Minibinder mutants against a MepB family protein, one trial at a time

The target is a MepB family protein from bacteria, possibly a single domain of it: MANSKIELQHIAKYLFQICGLPLTNLLPEKESQAYAAHNFDLGKYKYKYRSAKITPKKAGQFVTLWYRMSTGIIAPFDVNDDIDFYIIAIRNDKKMGLFIFPKEILFQRRVLSGHGKEGKRGFRVYPNWDLTISKQAQQTQSWQKLYFLDLSNENQIDVKKGKCLLGM
The binder is a 74-residue minibinder, and its starting sequence is: NRRRRRRLARRRVRLQLQILQTSAAGGSKAENDRIFSLNVQLEDVEEELGDLGEDPAESNRVFARVRREFEAAQ

Backbone model:
């Protein structure tokens, strides 16, 4: 499903609503709509949402995660931004999943800027179903899987893990 | 391989500078597509450097040298 509204509606139906968390204050970001960029609330927490993209010849998918300053320069997001969690949707022809990252983990992994250290403008995510070969990709997949939910089979979604990841 | 590690460290800095240069030119679709491609390449270089291991002092020296070269070529 390429339409970001349909993708988010599906996630809301099969995860957020079942977790008892109404999606509110849904706002598309001004730029990055090619990546389904949205902000929204679930309960008391604030979320930033992106869809990852498949890149040729490499496992995992790439997430664009930057904003454009008034100068035109793109910059990483910051751990001090008013965002509690970053949700990354990932899919291929047969499978769909979500990463739900607390901001603190993305800061620890140098994706978000903070305390004088610059983050990244994008990074790679590896769902559990991808085969990673390089040592660094395997290490990345290993810590990322702690924050991953497989949504491929609607009747088999781990709602208990979902509630935990969403701050419940 | 120290020679490969140094080459990748130099490429990382060039990619970082190219991303900033491209973003300063504006936000057209073509420029954002190039930024996407450059960011993918940068992350791939970061992965390979992680596999080879880094020397922070060498990385800092490489950064300063490549920035100087990049600015001189502009």
């Amino acid at each position: 499903m390429a339409n970001s509204k349909i993708e988010l509606q599906h996630i809301a139906k099969y995860l957020f609503q079942i977790c008892g968390l109404p999606l509110t204050n849904l706002l598309p970001e001004k730029e990055s709509q090619a990546y389904a960029a949205h902000n929204f609330d679930l309960g008391k927490y604030k979320y930033k949402y992106r869809s990852a993209k498949i890149t040729p010849k490499k496992a995992g998918q790439f997430v664009t995660l930057w904003y454009r300053m008034s100068t035109g320069i793109i910059a990483p997001f910051d751990v001090n931004d008013d965002i509690d969690f970053y949700i990354i949707a990932i899919r291929n022809d047969k499978k769909m999943g979500l990463f739900i990252f607390p901001k603190e983990i993305l800061f620890q992994r140098r994706v978000l800027s903070g305390h004088g250290k610059e983050g990244k403008r994008g990074f790679r995510v590896y769902p559990n179903w991808d085969l990673t070969i390089s040592k660094q990709a395997q290490q990345t997949q290993s810590w990322q899987k702690l924050y991953f939910l497989d949504l491929s089979n609607e009747n088999q979604i781990d709602v208990k893990k979902g509630k935990c990841l969403l701050g419940m | 391989n120290r020679r490969r590690r140094r080459r990748l460290a130099r490429r990382r800095v060039r990619l970082q500078l190219q991303i900033l240069q491209t973003s300063a030119a504006g936000g057209s679709k073509a420029e954002n597509d190039r930024i996407f491609s450059l960011n993918v390449q940068l992350e791939d270089v970061e992965e390979e450097l992680g596999d080879l291991g880094e020397d922070p002092a060498e990385s800092n020296r490489v950064f300063a040298r490549v920035r100087r070269e990049f600015e001189a070529a502009q």

Everything below about structure and binding is a reasonable guess from a structure prediction model; nothing here has been measured.

1. The first mutant is N32V/N39D/V40E, all on the binder's helix 2. In the starting design, which is the first running best, N32 hydrogen-bonds to the target's E31 and R68, N39 packs on F62, and V40 packs on T55 and F62. Predicted affinity is much lower, so the starting design stays. The model doesn't settle on a placement for this mutant, so there are no new contacts to read. One plausible problem is that D39 and E40 put charge where the binder had been resting against the target's F62.

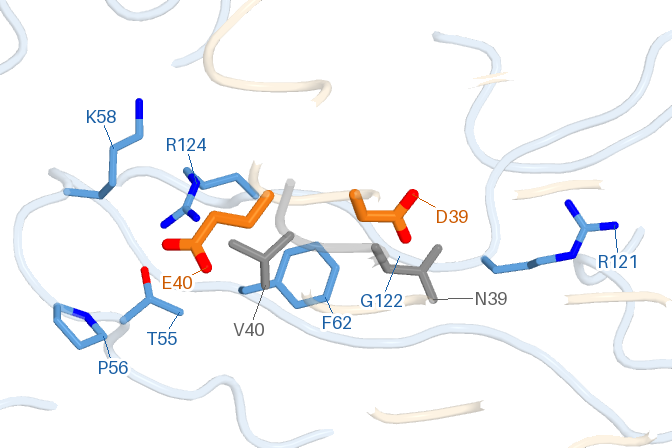
V40E and N39D near the target's T55, F62 and R124, with the old side chain in gray, the new one in orange and the target's residues in blue. The close-ups each come from a single predicted structure, whose polar contacts are dashed; the text follows the consensus of the predictions, so the two can differ.

2. Next comes I19T/L20T/I35M. On helix 1, I19 packs on the target's I74, while L20 only grazes I73 and R121. On helix 2, I35 sits near W66, R68 and I74 without pressing on any of them. Predicted affinity is about the same, and the mutant is not carried forward. T19 keeps only a faint touch on I74, but M35 now packs there. Backbone hydrogen bonds from the binder's S23 and G26 to R68 disappear, while F36 and E43 gain contacts with T64 and K120. The new hydrophobic contact from M35 may offset some of the losses.

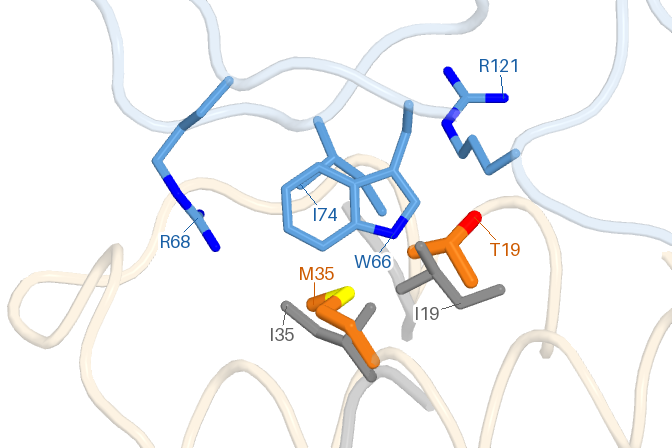
I19T and I35M beside the target's W66, R68, I74 and R121.

3. V40M is a single mutation on helix 2, where V40 packs on the target's T55 and F62. Predicted affinity is lower, and the running best is unchanged. M40 still packs on both T55 and F62, and the binder's F36 and E43 even pick up T64 and K120. What goes missing is the hydrogen bond from the binder's N32 to the target's E31. The longer side chain may fit less neatly here, though the contacts alone don't settle it.

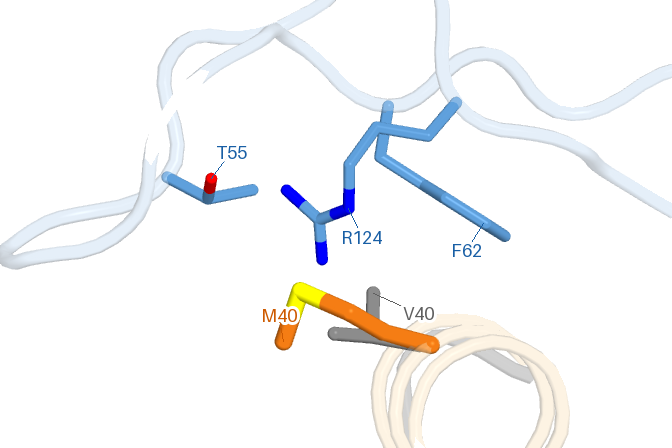
V40M against the target's T55, F62 and R124.

4. I19V/A24G/E43K touches two helices. I19 packs on the target's I74 and A24 lies lightly against G72 and I73, both from helix 1. On helix 2, E43 packs on F62 and F123 and forms a salt bridge with K120. This mutant's predicted affinity is much lower, and it is dropped. Again the model finds no placement it trusts. E43K turns a partner for K120 into a like charge, which is a likely contributor, but the three mutations can't be separated.

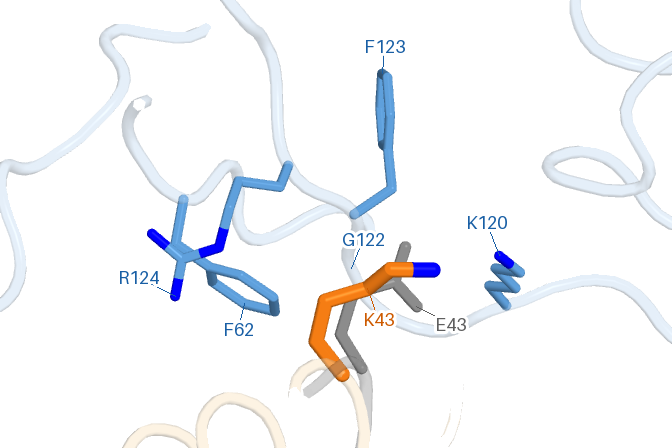
E43K, with the mutant laid onto the earlier design's pose, near the target's F62, K120, F123 and R124.

5. I19N/F36W/N39P changes three residues that all touch the target: I19 packs on I74, N39 on F62, and F36, on helix 2, on Y35, K53, T55 and F62. Predicted affinity falls a long way, and the running best stays. No reliable pose comes out of the model. Proline is a poor fit inside a helix, so N39P may disturb helix 2 itself, but nothing here isolates it from the other two.

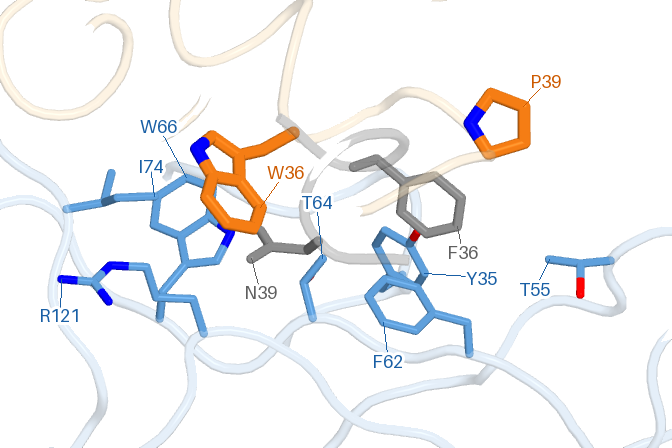
F36W and N39P near the target's Y35, T55, F62 and W66.

6. S23G/N39Q/E43K starts from S23, which packs on the target's I73 and I74 and gives a backbone hydrogen bond to R68, along with N39 on F62 and E43 on F62, F123 and K120. The prediction is a much lower affinity, and the mutant is set aside. This time there is a pose. G23 keeps its backbone hydrogen bond but not its packing. Q39 does well on paper, packing on F62 and R121 and hydrogen-bonding to R121's backbone. K43 holds only F62. The lost salt bridge with K120, now facing a like charge, is a reasonable suspect.

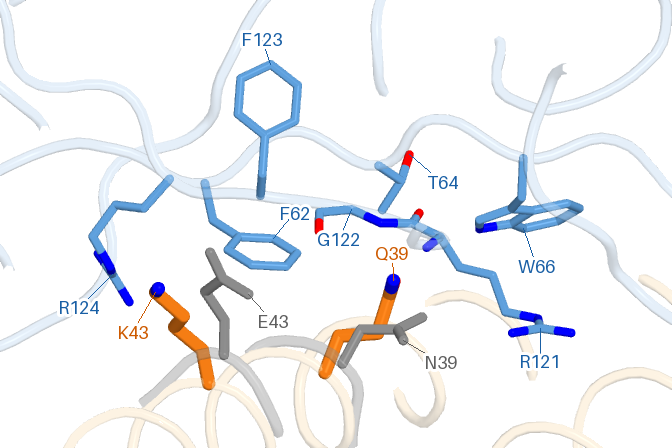
N39Q and E43K among the target's F62, R121, F123 and R124.

7. In G26M/F36M/D44N, the loop residue G26 gives a backbone hydrogen bond to the target's R68, F36 packs on Y35, K53, T55 and F62, and D44 packs on K58 and forms a salt bridge with R124. Predicted affinity is lower, so nothing is carried forward. M26 packs on G72 but no longer bonds to R68, M36 keeps only Y35, and N44 keeps only K58. Asparagine has no charge to offer R124, which may explain part of the drop; the rest can't be divided among the mutations.

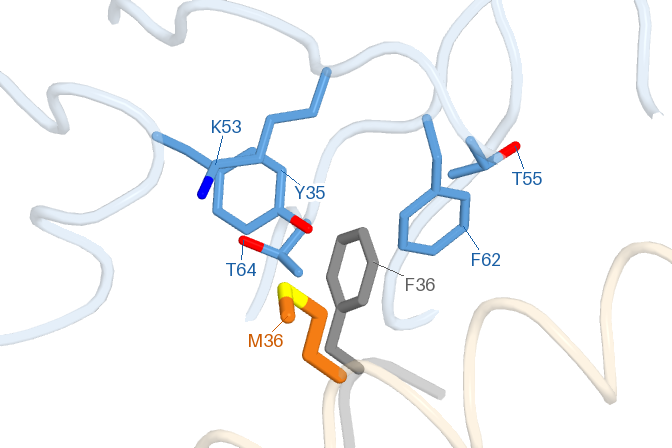
F36M beside the target's Y35, K53, T55, F62 and T64.

8. N32L is tested alone. N32, near the start of helix 2, hydrogen-bonds to the target's E31 and R68. Predicted affinity hardly moves, and the running best keeps N32. L32 gives up both hydrogen bonds and packs on the target's W66 instead. Trading polar contacts for a greasy one against an aromatic ring seems to come out roughly even.

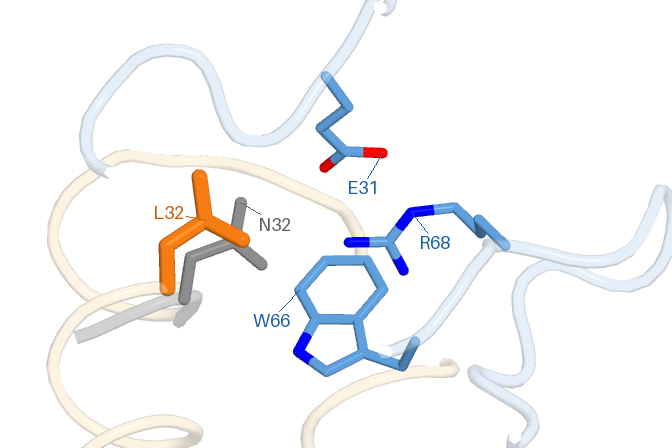
N32L near the target's E31, W66 and R68.

9. E31N/N32L/F63A brings N32L back with two companions. E31 on helix 2 and F63 on helix 3 have no steady contact with the target, while N32 bonds to E31 and R68 as before. Predicted affinity is higher, and this mutant becomes the running best. L32 packs on W66 again, N31 and A63 still touch nothing steadily, and the binder's G26 loses its backbone hydrogen bond to R68. Since N32L alone changes little, the gain seems to need E31N, F63A or the combination, and the contacts don't show why.

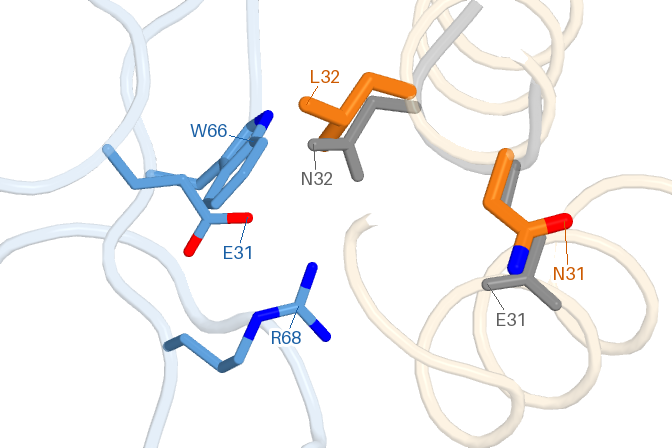
N32L and E31N near the target's E31, W66 and R68.

10. E47K follows, on the new background. E47, on helix 2, forms a salt bridge with the target's K58, hydrogen-bonds to S134 and to the backbone of A137, and packs on Q136. Predicted affinity is lower, and E47 stays. K47 retains only the packing on Q136. The binder's D44 moves its salt bridge from R124 to K58, V40 lets go of T55, and D51 loses a hydrogen bond to Q136's backbone. A lysine facing K58 brings repulsion where there had been attraction, a likely reason for the drop.

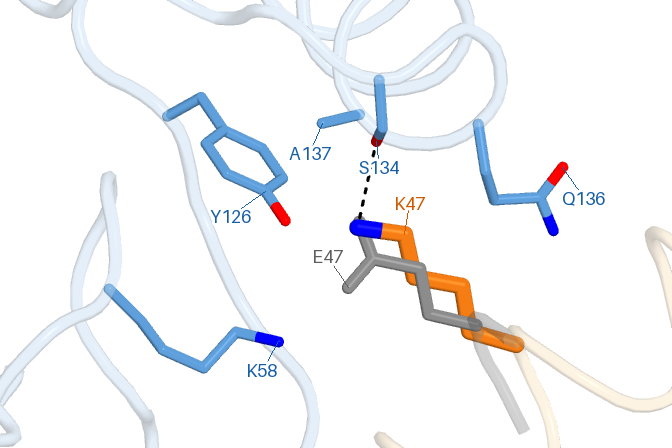
E47K near the target's K58, Y126, S134, Q136 and A137.

11. V13S lies on helix 1, at a position with no steady target contact. Predicted affinity is higher, and V13S joins the running best. S13 doesn't touch the target either. Elsewhere, the binder's S23 packs on I73, and E43 exchanges its salt bridge with K120 for one with K58 while packing on R124. D44 loses its packing on K58 and its salt bridge with R124. The contacts don't explain the gain; an indirect effect on the binder itself is possible.

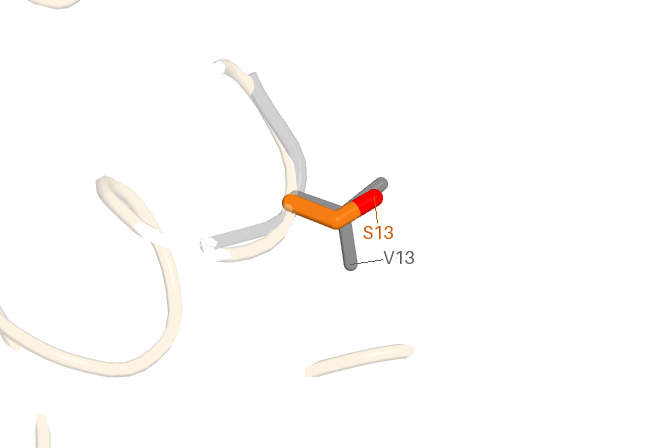
V13S on the binder, with no target residue close enough to be drawn.

12. A24V adds bulk on helix 1, where A24 only brushes the target's G72 and I73. Predicted affinity is about the same, so A24 remains. V24 does pack on G72 and I73, and the side chain of S23 gains a hydrogen bond to G72's backbone. In return, L20 and S23 lose their packing on I73, and R67 loses M69. The larger side chain probably just redistributes contact over the same small patch.

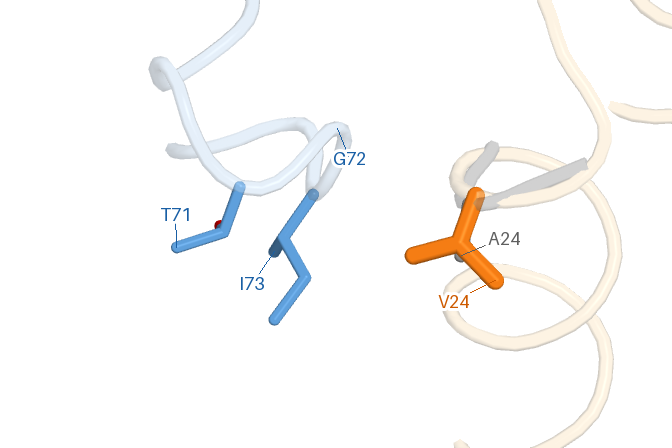
A24V against the target's T71, G72 and I73.

13. N31H/F36N/A63F includes a return to phenylalanine at 63. N31 has no steady contact, A63 comes only faintly near the target's E118, and F36 packs on Y35, K53, T55 and F62. Predicted affinity is essentially unchanged, and the running best stands. N36 keeps only Y35, F63 packs on R121, and H31 touches nothing steadily. The binder's E43 switches its salt bridges from K58 and R124 to K120. The new contact from F63 may help make up for what F36 gave, though the trial can't prove it.

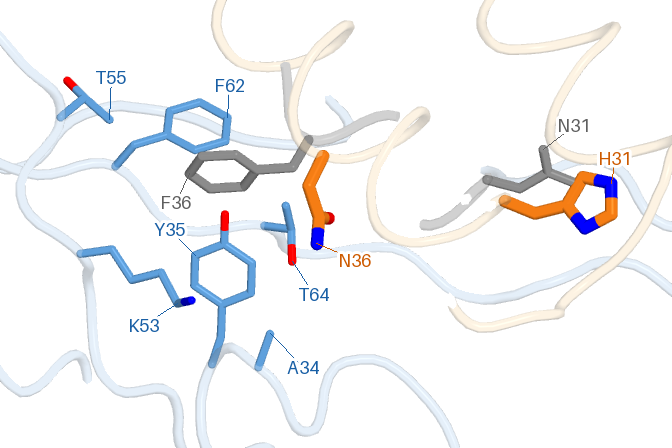
F36N and N31H near the target's Y35, K53, T55 and F62.

14. A30P/F36D/E46R alters helix 2 at three points. A30 has no steady contact, F36 has its four packing partners, and E46 forms a salt bridge with the target's K120. There is no clear shift in predicted affinity, and the mutant isn't adopted. D36 packs on Y35 and hydrogen-bonds to it, while R46 puts a like charge close to K120. E43 now forms a salt bridge with K120, giving up those with K58 and R124. That swap may soften the cost of E46R.

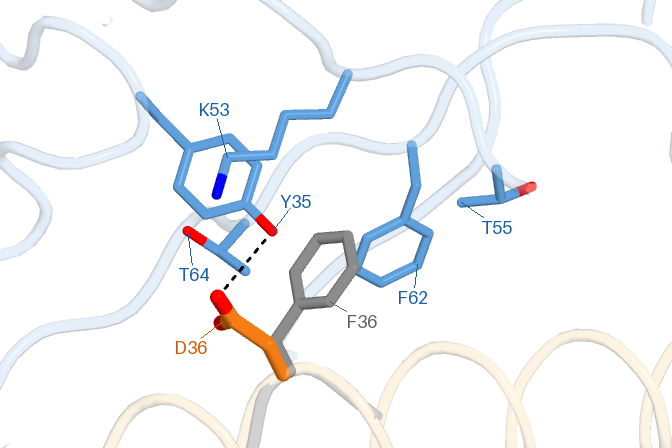
F36D near the target's Y35, K53, T55, F62 and T64.

15. S23W is a single, large change on helix 1. S23 gives a backbone hydrogen bond to the target's R68, its side chain hydrogen-bonds to I74's backbone, and it packs on I73 and I74. Predicted affinity is much lower, and S23 is kept. W23 packs on W66, R68 and I74, yet both hydrogen bonds are gone. Nearby, I19 loses I74, L32 loses W66, and E43 loses its salt bridge with K58. Tryptophan is probably too big for this spot and pushes its neighbors off.

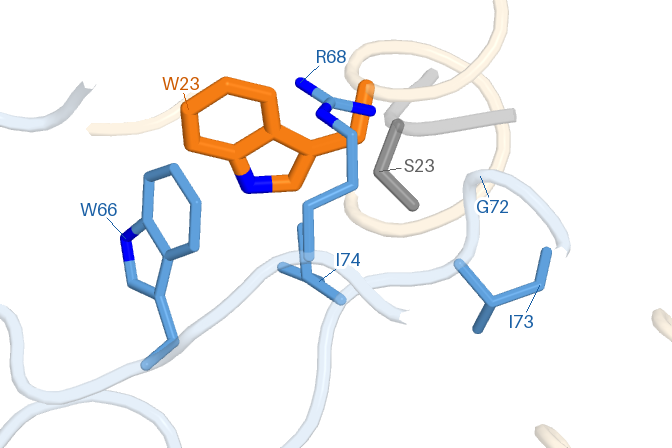
S23W among the target's W66, R68, G72, I73 and I74.

16. F36D/N39L/V40Y rebuilds one face of helix 2. F36 packs on the target's Y35, K53, T55 and F62, N39 on F62, and V40 on T55 and F62. Predicted affinity comes out about level, so the running best is retained. D36 hydrogen-bonds to Y35 and forms a salt bridge with K53, L39 packs on F62 and R121, and Y40 packs on T55 and R124. The aspartate's charge suits K53, which may balance the lost aromatic packing.

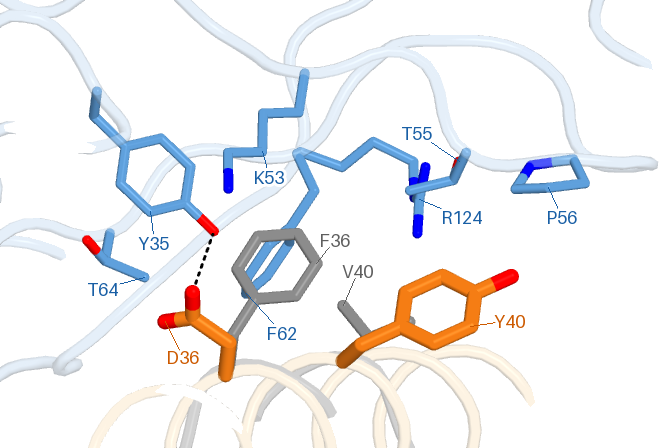
F36D and V40Y near the target's Y35, K53, T55, F62 and R124.

17. R67F is the last mutant. R67, on helix 3, packs on the target's M69 and forms a salt bridge with E118, though it also lies near the like-charged R121. Predicted affinity is much lower, and R67 stays. F67 has no steady contact with the target. S23 loses I73, and E43 loses both its salt bridge with K58 and its packing on R124, while D44 regains a salt bridge with R124. An uncharged phenylalanine cannot pair with E118, which likely matters.

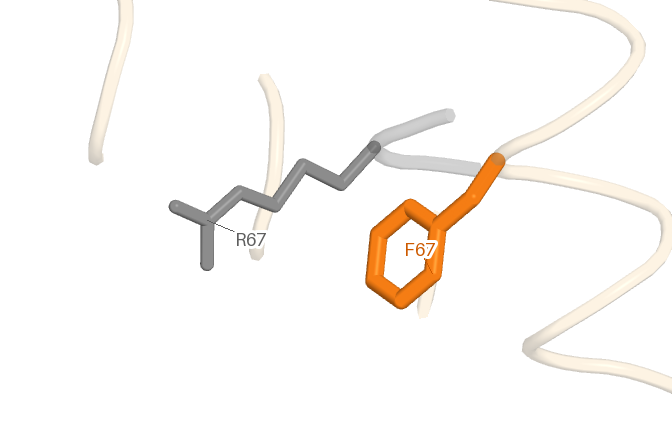
R67F, with the old binder laid onto the new pose and no target residue close enough to be drawn.

The overall best is therefore the mutant from trial 11, which carries V13S, E31N, N32L and F63A. Its predicted affinity is much higher than that of the starting design.

Final binder sequence: NRRRRRRLARRRSRLQLQILQTSAAGGSKANLDRIFSLNVQLEDVEEELGDLGEDPAESNRVAARVRREFEAAQ

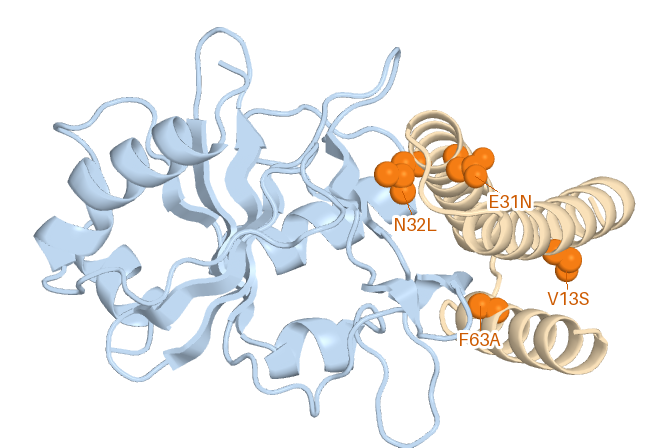
The whole final complex, target in pale blue and binder in pale orange, with the side chains that differ from the start as orange spheres.

What does this target want from a binder? The predictions favor acidic side chains along helix 2, facing the target's basic K58, K120 and R124. E47 has the clearest support, since E47K alone lowers predicted affinity. E43K appears only in two much weaker combinations, so the case for E43 is suggestive. D44 and E46 also form salt bridges in the final model, but E46R is tolerated alongside other changes.

On helix 1, position 23 favors something small that keeps its hydrogen bonds: S23W is strongly disfavored by itself. I19 offers hydrophobic packing on I74, though threonine is tolerated there in a combination. On helix 3, R67 looks important for M69 and E118, and phenylalanine is a poor substitute.

The patch around the target's T55 and F62 is subtler. V40 is favored over methionine, yet tyrosine passes in a combination. F36 makes the most packing contacts there, but asparagine and aspartate both appear in mutants that hold level, so aromaticity isn't shown to be essential. Leucine at 32 suits W66 without helping on its own.

The things to avoid are lysine opposite the target's lysines, oversized residues at 23, and the loss of R67's charge. Positions away from the interface deserve attention too: V13S raises predicted affinity without touching the target.